# Mutating a nanobody against ribosomal protein uS8

The target was the bacterial small ribosomal subunit protein uS8.

Target sequence: MTDPIADFLTRIRNATTAQHRWVEIPASKLKARIALILKTKGYIKDFILVEDGKQGMLRLYLKYLSDGRLEFSQPHRGY

Starting nanobody, numbered sequentially rather than by an antibody scheme: QVQLQESGGGLVQAGGSLRLSCAASERLSRLNSMGWFRQAPGREREFLAQILIKYGIPYYAESVKDRTTISRDNAKNTVYLEMNNLNADDTGIYFCAAKKGNFGPGSEEYAYWGQGTQVTVSS

This is the structural model for those sequences.
């Protein structure tokens, strides 16, 4: 059995290491749920579902925190 | 061009439930996402819920997630919003909206909107 979550995270990690702006991964319901969580928690900028006439692709827009600022993410609420 | 029509609005008692429908003019499978918004008089439009059509994965605004359900019926080309335990603050015009096609970064805006349906909660 292939571990689809490990593969998913590996592809994100590899794309981040290569400093790509986005990564495309074969779509699935599980991966889409994970992508939503990543967006909600601020680990990626966004994701979209790219229709290709087959299962589709998830395109995750990567977020780099090297400057320490989250200028394109949600501001932190002070609670 | 996608046309959306809301229905199911009207007068509801406090503590009751609303169940709205949004019929799309084409198959839901041709859409990326559909969502529900509302607008009370004198206030900005407020996001309530979104559903990613292909997988049926819902996403809810934090303020309403504990009493709200979004769902779809592909056979009827319809998306539903159910909200329970209504109060006067839920009064407003409820809008259905849709995204279609593939979008690049920053293109999350809903391009297609219904006319809206009035929901009034009496106390």
């Amino acid at each position: 059995m292939t571990d689809p979550i490990a593969d998913f995270l590996t592809r994100i990690r590899n794309a981040t290491t290569a400093q790509h702006r986005w990564v495309e991964i074969p779509a699935s319901k599980l991966k889409a749920r994970i992508a939503l969580i990543l967006k909600t928690k601020g680990y990626i900028k966004d994701f979209i579902l790219v229709e290709d006439g087959k299962q589709g692709m998830l395109r995750l827009y990567l977020k780099y925190l090297s400057d320490g600022r989250l200028e394109f993410s949600q501001p932190h609420r002070g609670y | 061009q996608v046309q959306l029509q809301e229905s199911g609005g009207g007068l509801v008692q406090a503590g009751g439930s609303l169940r709205l429908s949004c019929a799309a003019s084409e198959r839901l499978s041709r859409l990326n996402s559909m969502g529900w918004f509302r607008q009370a008089p004198g206030r900005e439009r407020e996001f309530l819920a979104q559903i990613l059509i292909k997988y049926g994965i819902p996403y809810y605004a934090e303020s309403v997630k504990d009493r709200t359900t979004i769902s779809r019926d592909n056979a009827k080309n319809t998306v539903y919003l159910e909200m329970n335990n209504l109060n006067a603050d839920d009064t407003g015009i409820y809008f259905c909206a849709a995204k279609k096609g593939n979008f690049g970064p920053g293109s999350e805006e809903y391009a297609y909107w219904g006319q809206g349906t009035q929901v009034t909660v009496s106390s």

All structures and binding changes were computed, not measured, with a structure prediction model scoring each variant's interface.

## Y55L

The Y55L mutant, altered in CDR2, was inferior to the starting design by the score. The nanobody's tyrosine had rested against target residues A27, S28, K29, A32 and L49 and hydrogen-bonded to the S28 backbone. With leucine, no reliable binding mode was predicted, perhaps because a shorter, branched side chain could not cover the same surface.

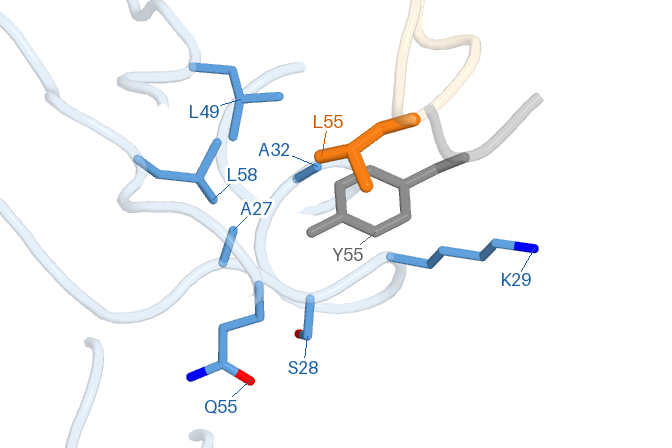
Y55L is shown near target S28, K29, A32 and L49, with the old side chain in gray, the new one in orange and target residues in blue. Here and below, any dashes link polar atoms that lie close in one sampled model; the text counts only contacts that most of the models share.

## Y55R

Y55R also underperformed in silico, and the starting design remained the parent. The model could not place this mutant with confidence. Arginine offered length and hydrogen-bond donors, but it probably replaced the ring poorly and would have brought a positive charge close to target K29.

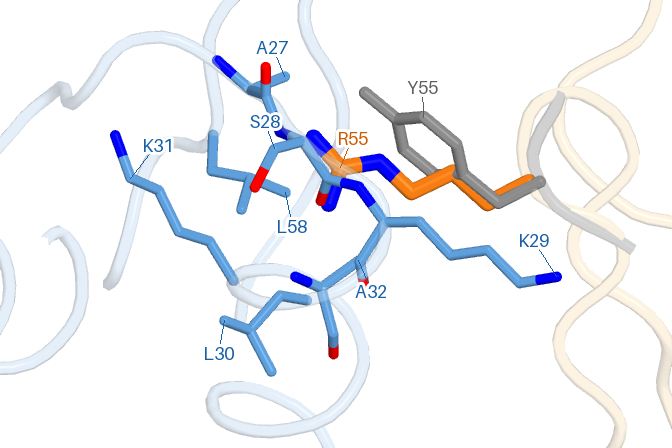
The Y55R mutant is laid onto the parent's pose beside target S28, K29, K31 and A32.

## N32G

The CDR1 mutation N32G left the score essentially unchanged and was not kept. The asparagine had hydrogen-bonded to the backbone of target L49, whereas glycine made no persistent contact. That bond apparently contributed little, as can happen when water is an equally good partner for a polar group.

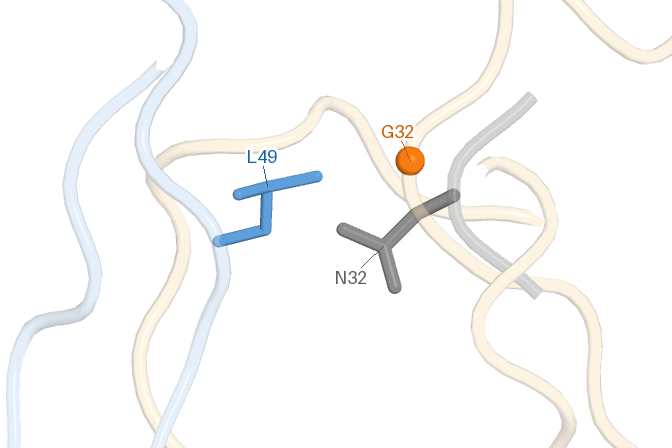
N32G is shown beside target L49.

## S107P

With S107P in CDR3, the modelled interaction got stronger, and this mutant became the parent. Neither serine nor proline touched the target consistently, but contacts changed elsewhere. Nanobody L52 now lay against target L49, nanobody Y59 against K39, and nanobody P105 against D46. Meanwhile, nanobody K54 lost its salt bridge to target E51, and nanobody I57 left K29. Proline restricts backbone rotation, so it may have held CDR3 in a shape that seated the nanobody better.

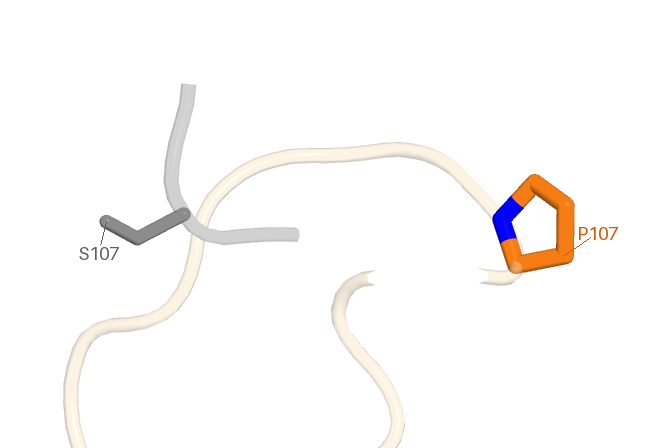
S107P is shown with the old binder laid onto the new pose and no target residue close enough to draw.

## I57M

I57M, in CDR2, performed on a par with the parent in silico and was set aside. Isoleucine had contacted A32 and R33 on the target helix. The longer methionine kept both and also reached target L36 and F47. The added contacts brought no clear gain, possibly because ordering a flexible side chain offset their benefit.

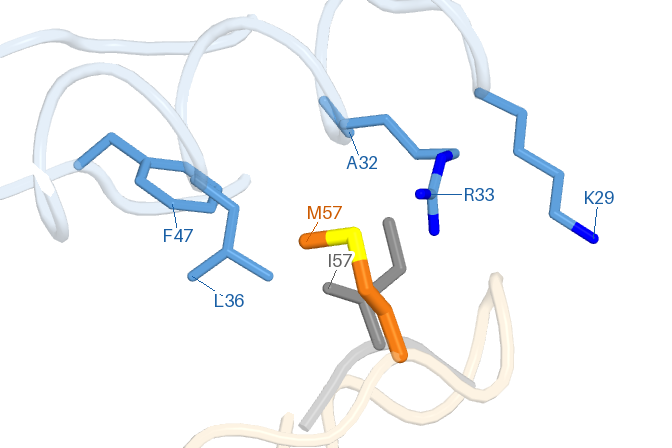
I57M is shown among target K29, A32, R33, L36 and F47.

## Y55L again

Made on the parent carrying P107, Y55L was far inferior by the score. The tyrosine here had leaned on target S28, K29 and A32, and leucine once more left the model without a dependable placement. Hydrophobicity alone seemed insufficient at this position.

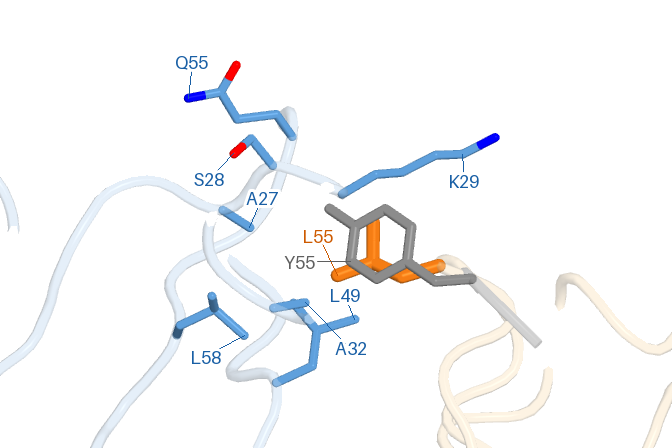
Y55L is shown near target A27, S28, K29, A32 and L49.

## Y55F

After Y55F, the modelled interaction was about as strong as before, so the parent was retained. Phenylalanine preserved the contacts with target S28, K29 and A32 and added A27. Next to it, nanobody K54 gained a hydrogen bond to the backbone of the target's own K54 and a contact with target Q55. Set beside the leucine and arginine mutants, this suggested that the flat aromatic ring mattered and the hydroxyl was dispensable.

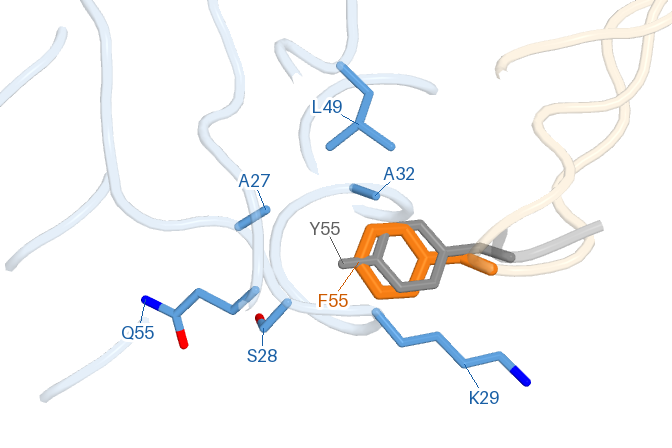
Y55F is shown with target A27, S28, K29 and A32.

## F103M

The CDR3 mutant F103M outperformed the parent in silico and replaced it, carrying both M103 and P107 forward. Phenylalanine and methionine each only grazed target I48, so the contacts did not explain the gain.

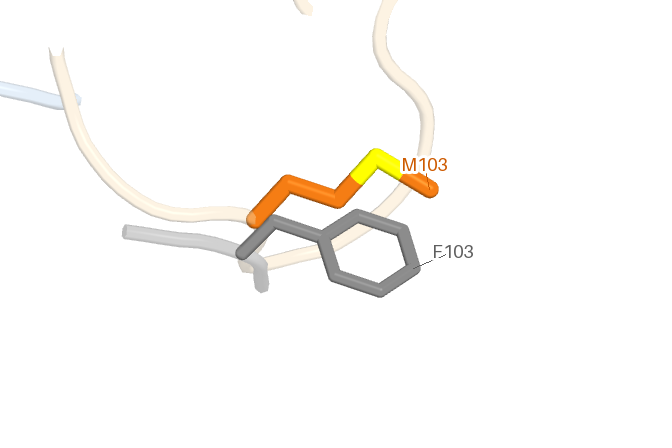
F103M is shown with no target residue near enough to draw.

## G104D

G104D, also in CDR3, made the modelled interaction much weaker. Glycine had brushed target I48, while aspartate made no lasting contact, and the neighboring nanobody P105 lost its hold on I48. Glycine takes little room and permits backbone angles that other residues resist, so adding a side chain may have distorted the loop.

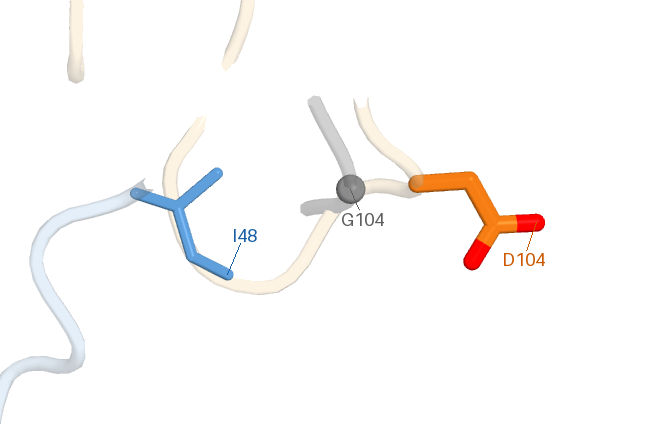
G104D is shown beside target I48.

## Y55K

By the score, Y55K was greatly inferior to the parent. In this parent, the tyrosine contacted target S28, K29 and A32 and hydrogen-bonded to the S28 backbone. Lysine yielded no trustworthy complex. Like arginine, it lacked the aromatic ring and would have added positive charge near target K29, although the leucine mutants suggested that losing the ring was damaging enough.

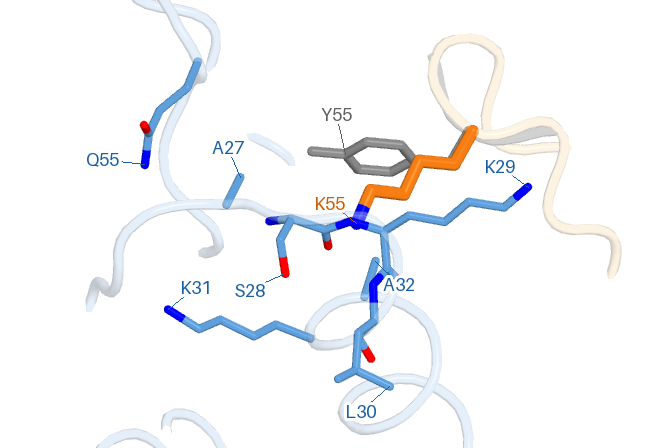
The Y55K mutant is laid onto the parent's pose near target S28, K29, K31 and A32.

## I57R

I57R underperformed by a wide margin in silico. Isoleucine had sat against target A32 and R33, and with arginine the model found no convincing arrangement. Since the long but neutral methionine had been tolerated on an earlier parent, charge was a likelier cause than length: arginine would have faced a helix already bearing K29 and R33.

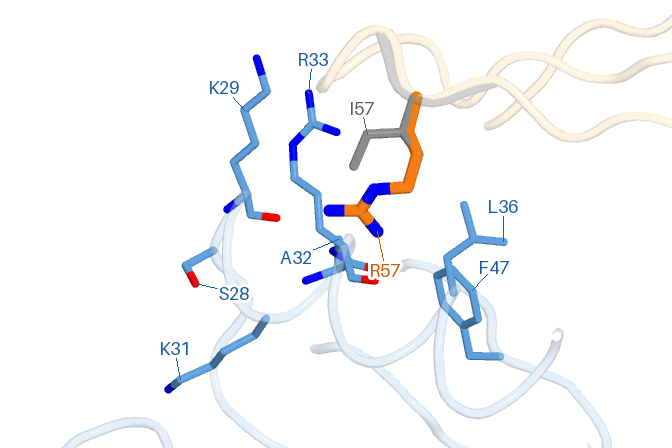
The I57R mutant is laid onto the parent's pose beside target K29, A32, R33, L36 and F47.

## L52E

The modelled interaction weakened sharply with L52E in CDR2. Leucine had packed against L49 on the target strand, but glutamate made only glancing contact. Nanobody Y55 gained a contact with L49, which did not make up the loss. A carboxylate is costly to strip of water, and this nonpolar surface probably offered little in return.

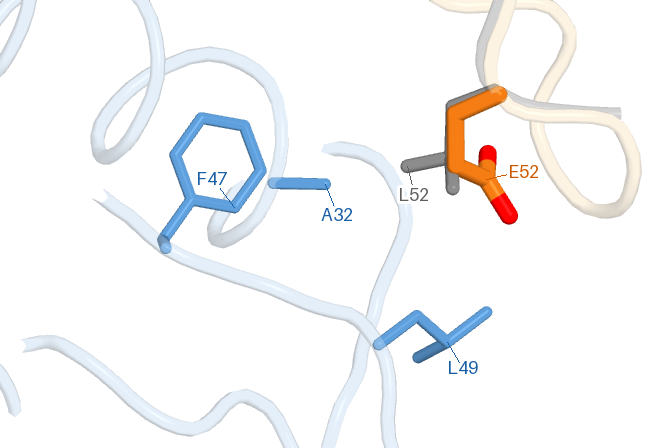
L52E is shown with target A32, F47 and L49.

## P105A

The CDR3 mutant P105A was markedly inferior by the score. The proline had nestled against target D46, I48 and Y61, whereas alanine just skimmed I48 and Y61. Proline rings often pack well against aromatic side chains, and the mutation probably sacrificed both that fit and some loop rigidity.

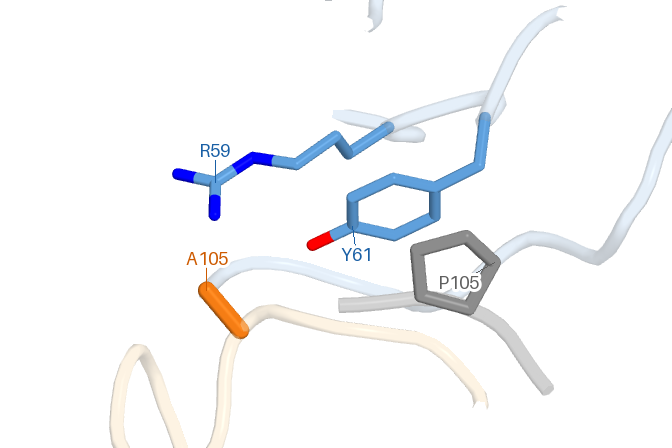
P105A is shown near target R59 and Y61, with the old binder laid onto the new pose.

## G106A

In silico, G106A underperformed heavily. The backbone of this CDR3 glycine had hydrogen-bonded to target D46. Alanine made no stable contact, and nanobody P105 again came away from target I48. Even a methyl group seemed enough to disturb the turn that presented both residues.

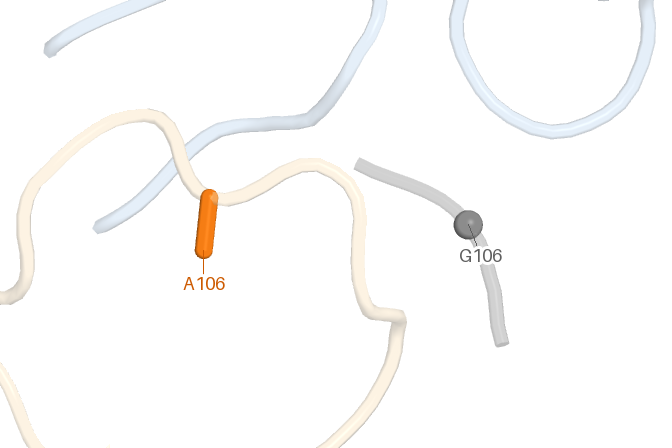
G106A is shown with the old binder laid onto the new pose and no target residue within drawing range.

## G104S

G104S left the modelled interaction far weaker than the parent's. The nanobody shifted on the target, with serine lightly touching target D46 where glycine had brushed I48, and nanobody P105 lost both I48 and Y61. Because small, neutral serine was poorly tolerated, as aspartate had been, the position appeared to need glycine itself.

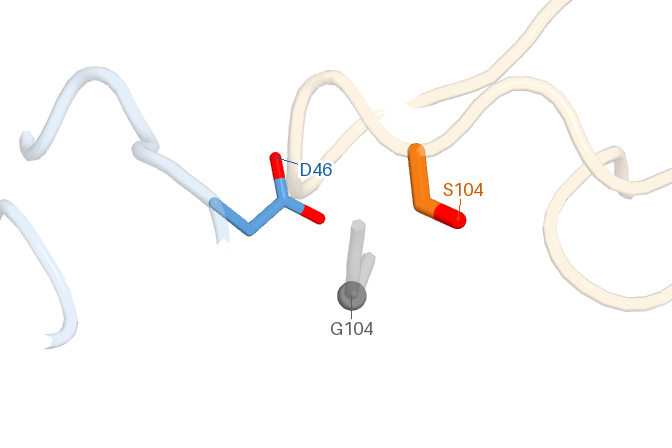
G104S is shown near target D46, with the old binder laid onto the new pose.

## Y59E

The CDR2 mutant Y59E was superior by the score and was kept. Tyrosine had lain against L36 and K39 on the target helix. Glutamate retained both contacts and added a salt bridge to K39, the likely source of the gain. Unlike the glutamate tried at nanobody position 52, this one had a positive partner within reach.

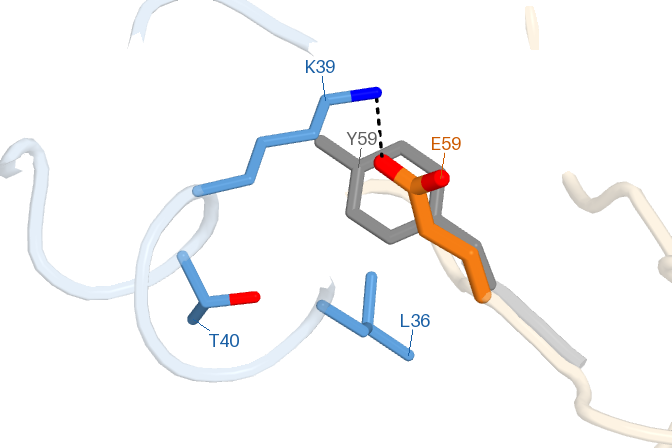
Y59E is shown with target L36, K39 and T40.

## The final design

The best design combined S107P, F103M and Y59E. It was far superior to the starting nanobody by the score, although confidence in its predicted interface was only moderate.

Final sequence: QVQLQESGGGLVQAGGSLRLSCAASERLSRLNSMGWFRQAPGREREFLAQILIKYGIPEYAESVKDRTTISRDNAKNTVYLEMNNLNADDTGIYFCAAKKGNMGPGPEEYAYWGQGTQVTVSS

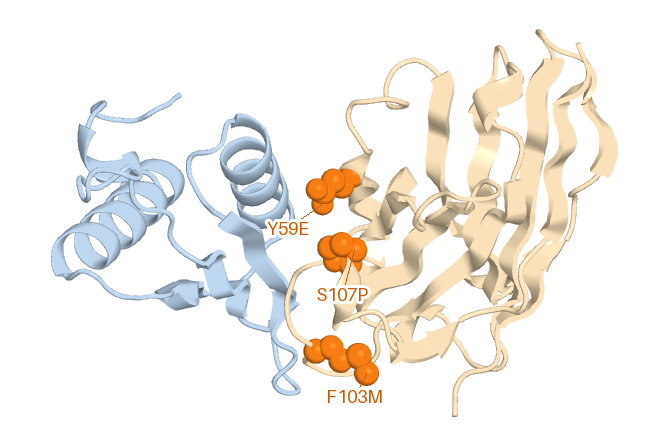
The final complex is shown with the target in pale blue, the nanobody in pale orange and the side chains that differ from the start as orange spheres.

## What uS8 wants from a binder

Along the target helix, the predictions favored an aromatic ring at nanobody position 55, either tyrosine or phenylalanine, against target S28, K29 and A32. They favored a nonpolar residue at position 57, isoleucine or methionine, against target A32 and R33, and glutamate at position 59 to pair with target K39.

On the target's strands, they favored nanobody L52 against L49, and the CDR3 sequence G104, P105 and G106, which set the proline against target D46, I48 and Y61 and gave D46 a backbone hydrogen bond. On either side of this turn, M103 and P107 improved predicted binding with little or no direct contact. Nanobody N32, K54 and N102 hydrogen-bonded to the target backbone at L49, Q55 and E51, respectively, but N32 appeared dispensable and the other two were never mutated.

The predictions disfavored removing the ring at nanobody position 55, placing positive charge at 55 or 57 beside the target's basic helix, setting a carboxylate against target L49, trimming nanobody P105, or adding a side chain to either flanking glycine.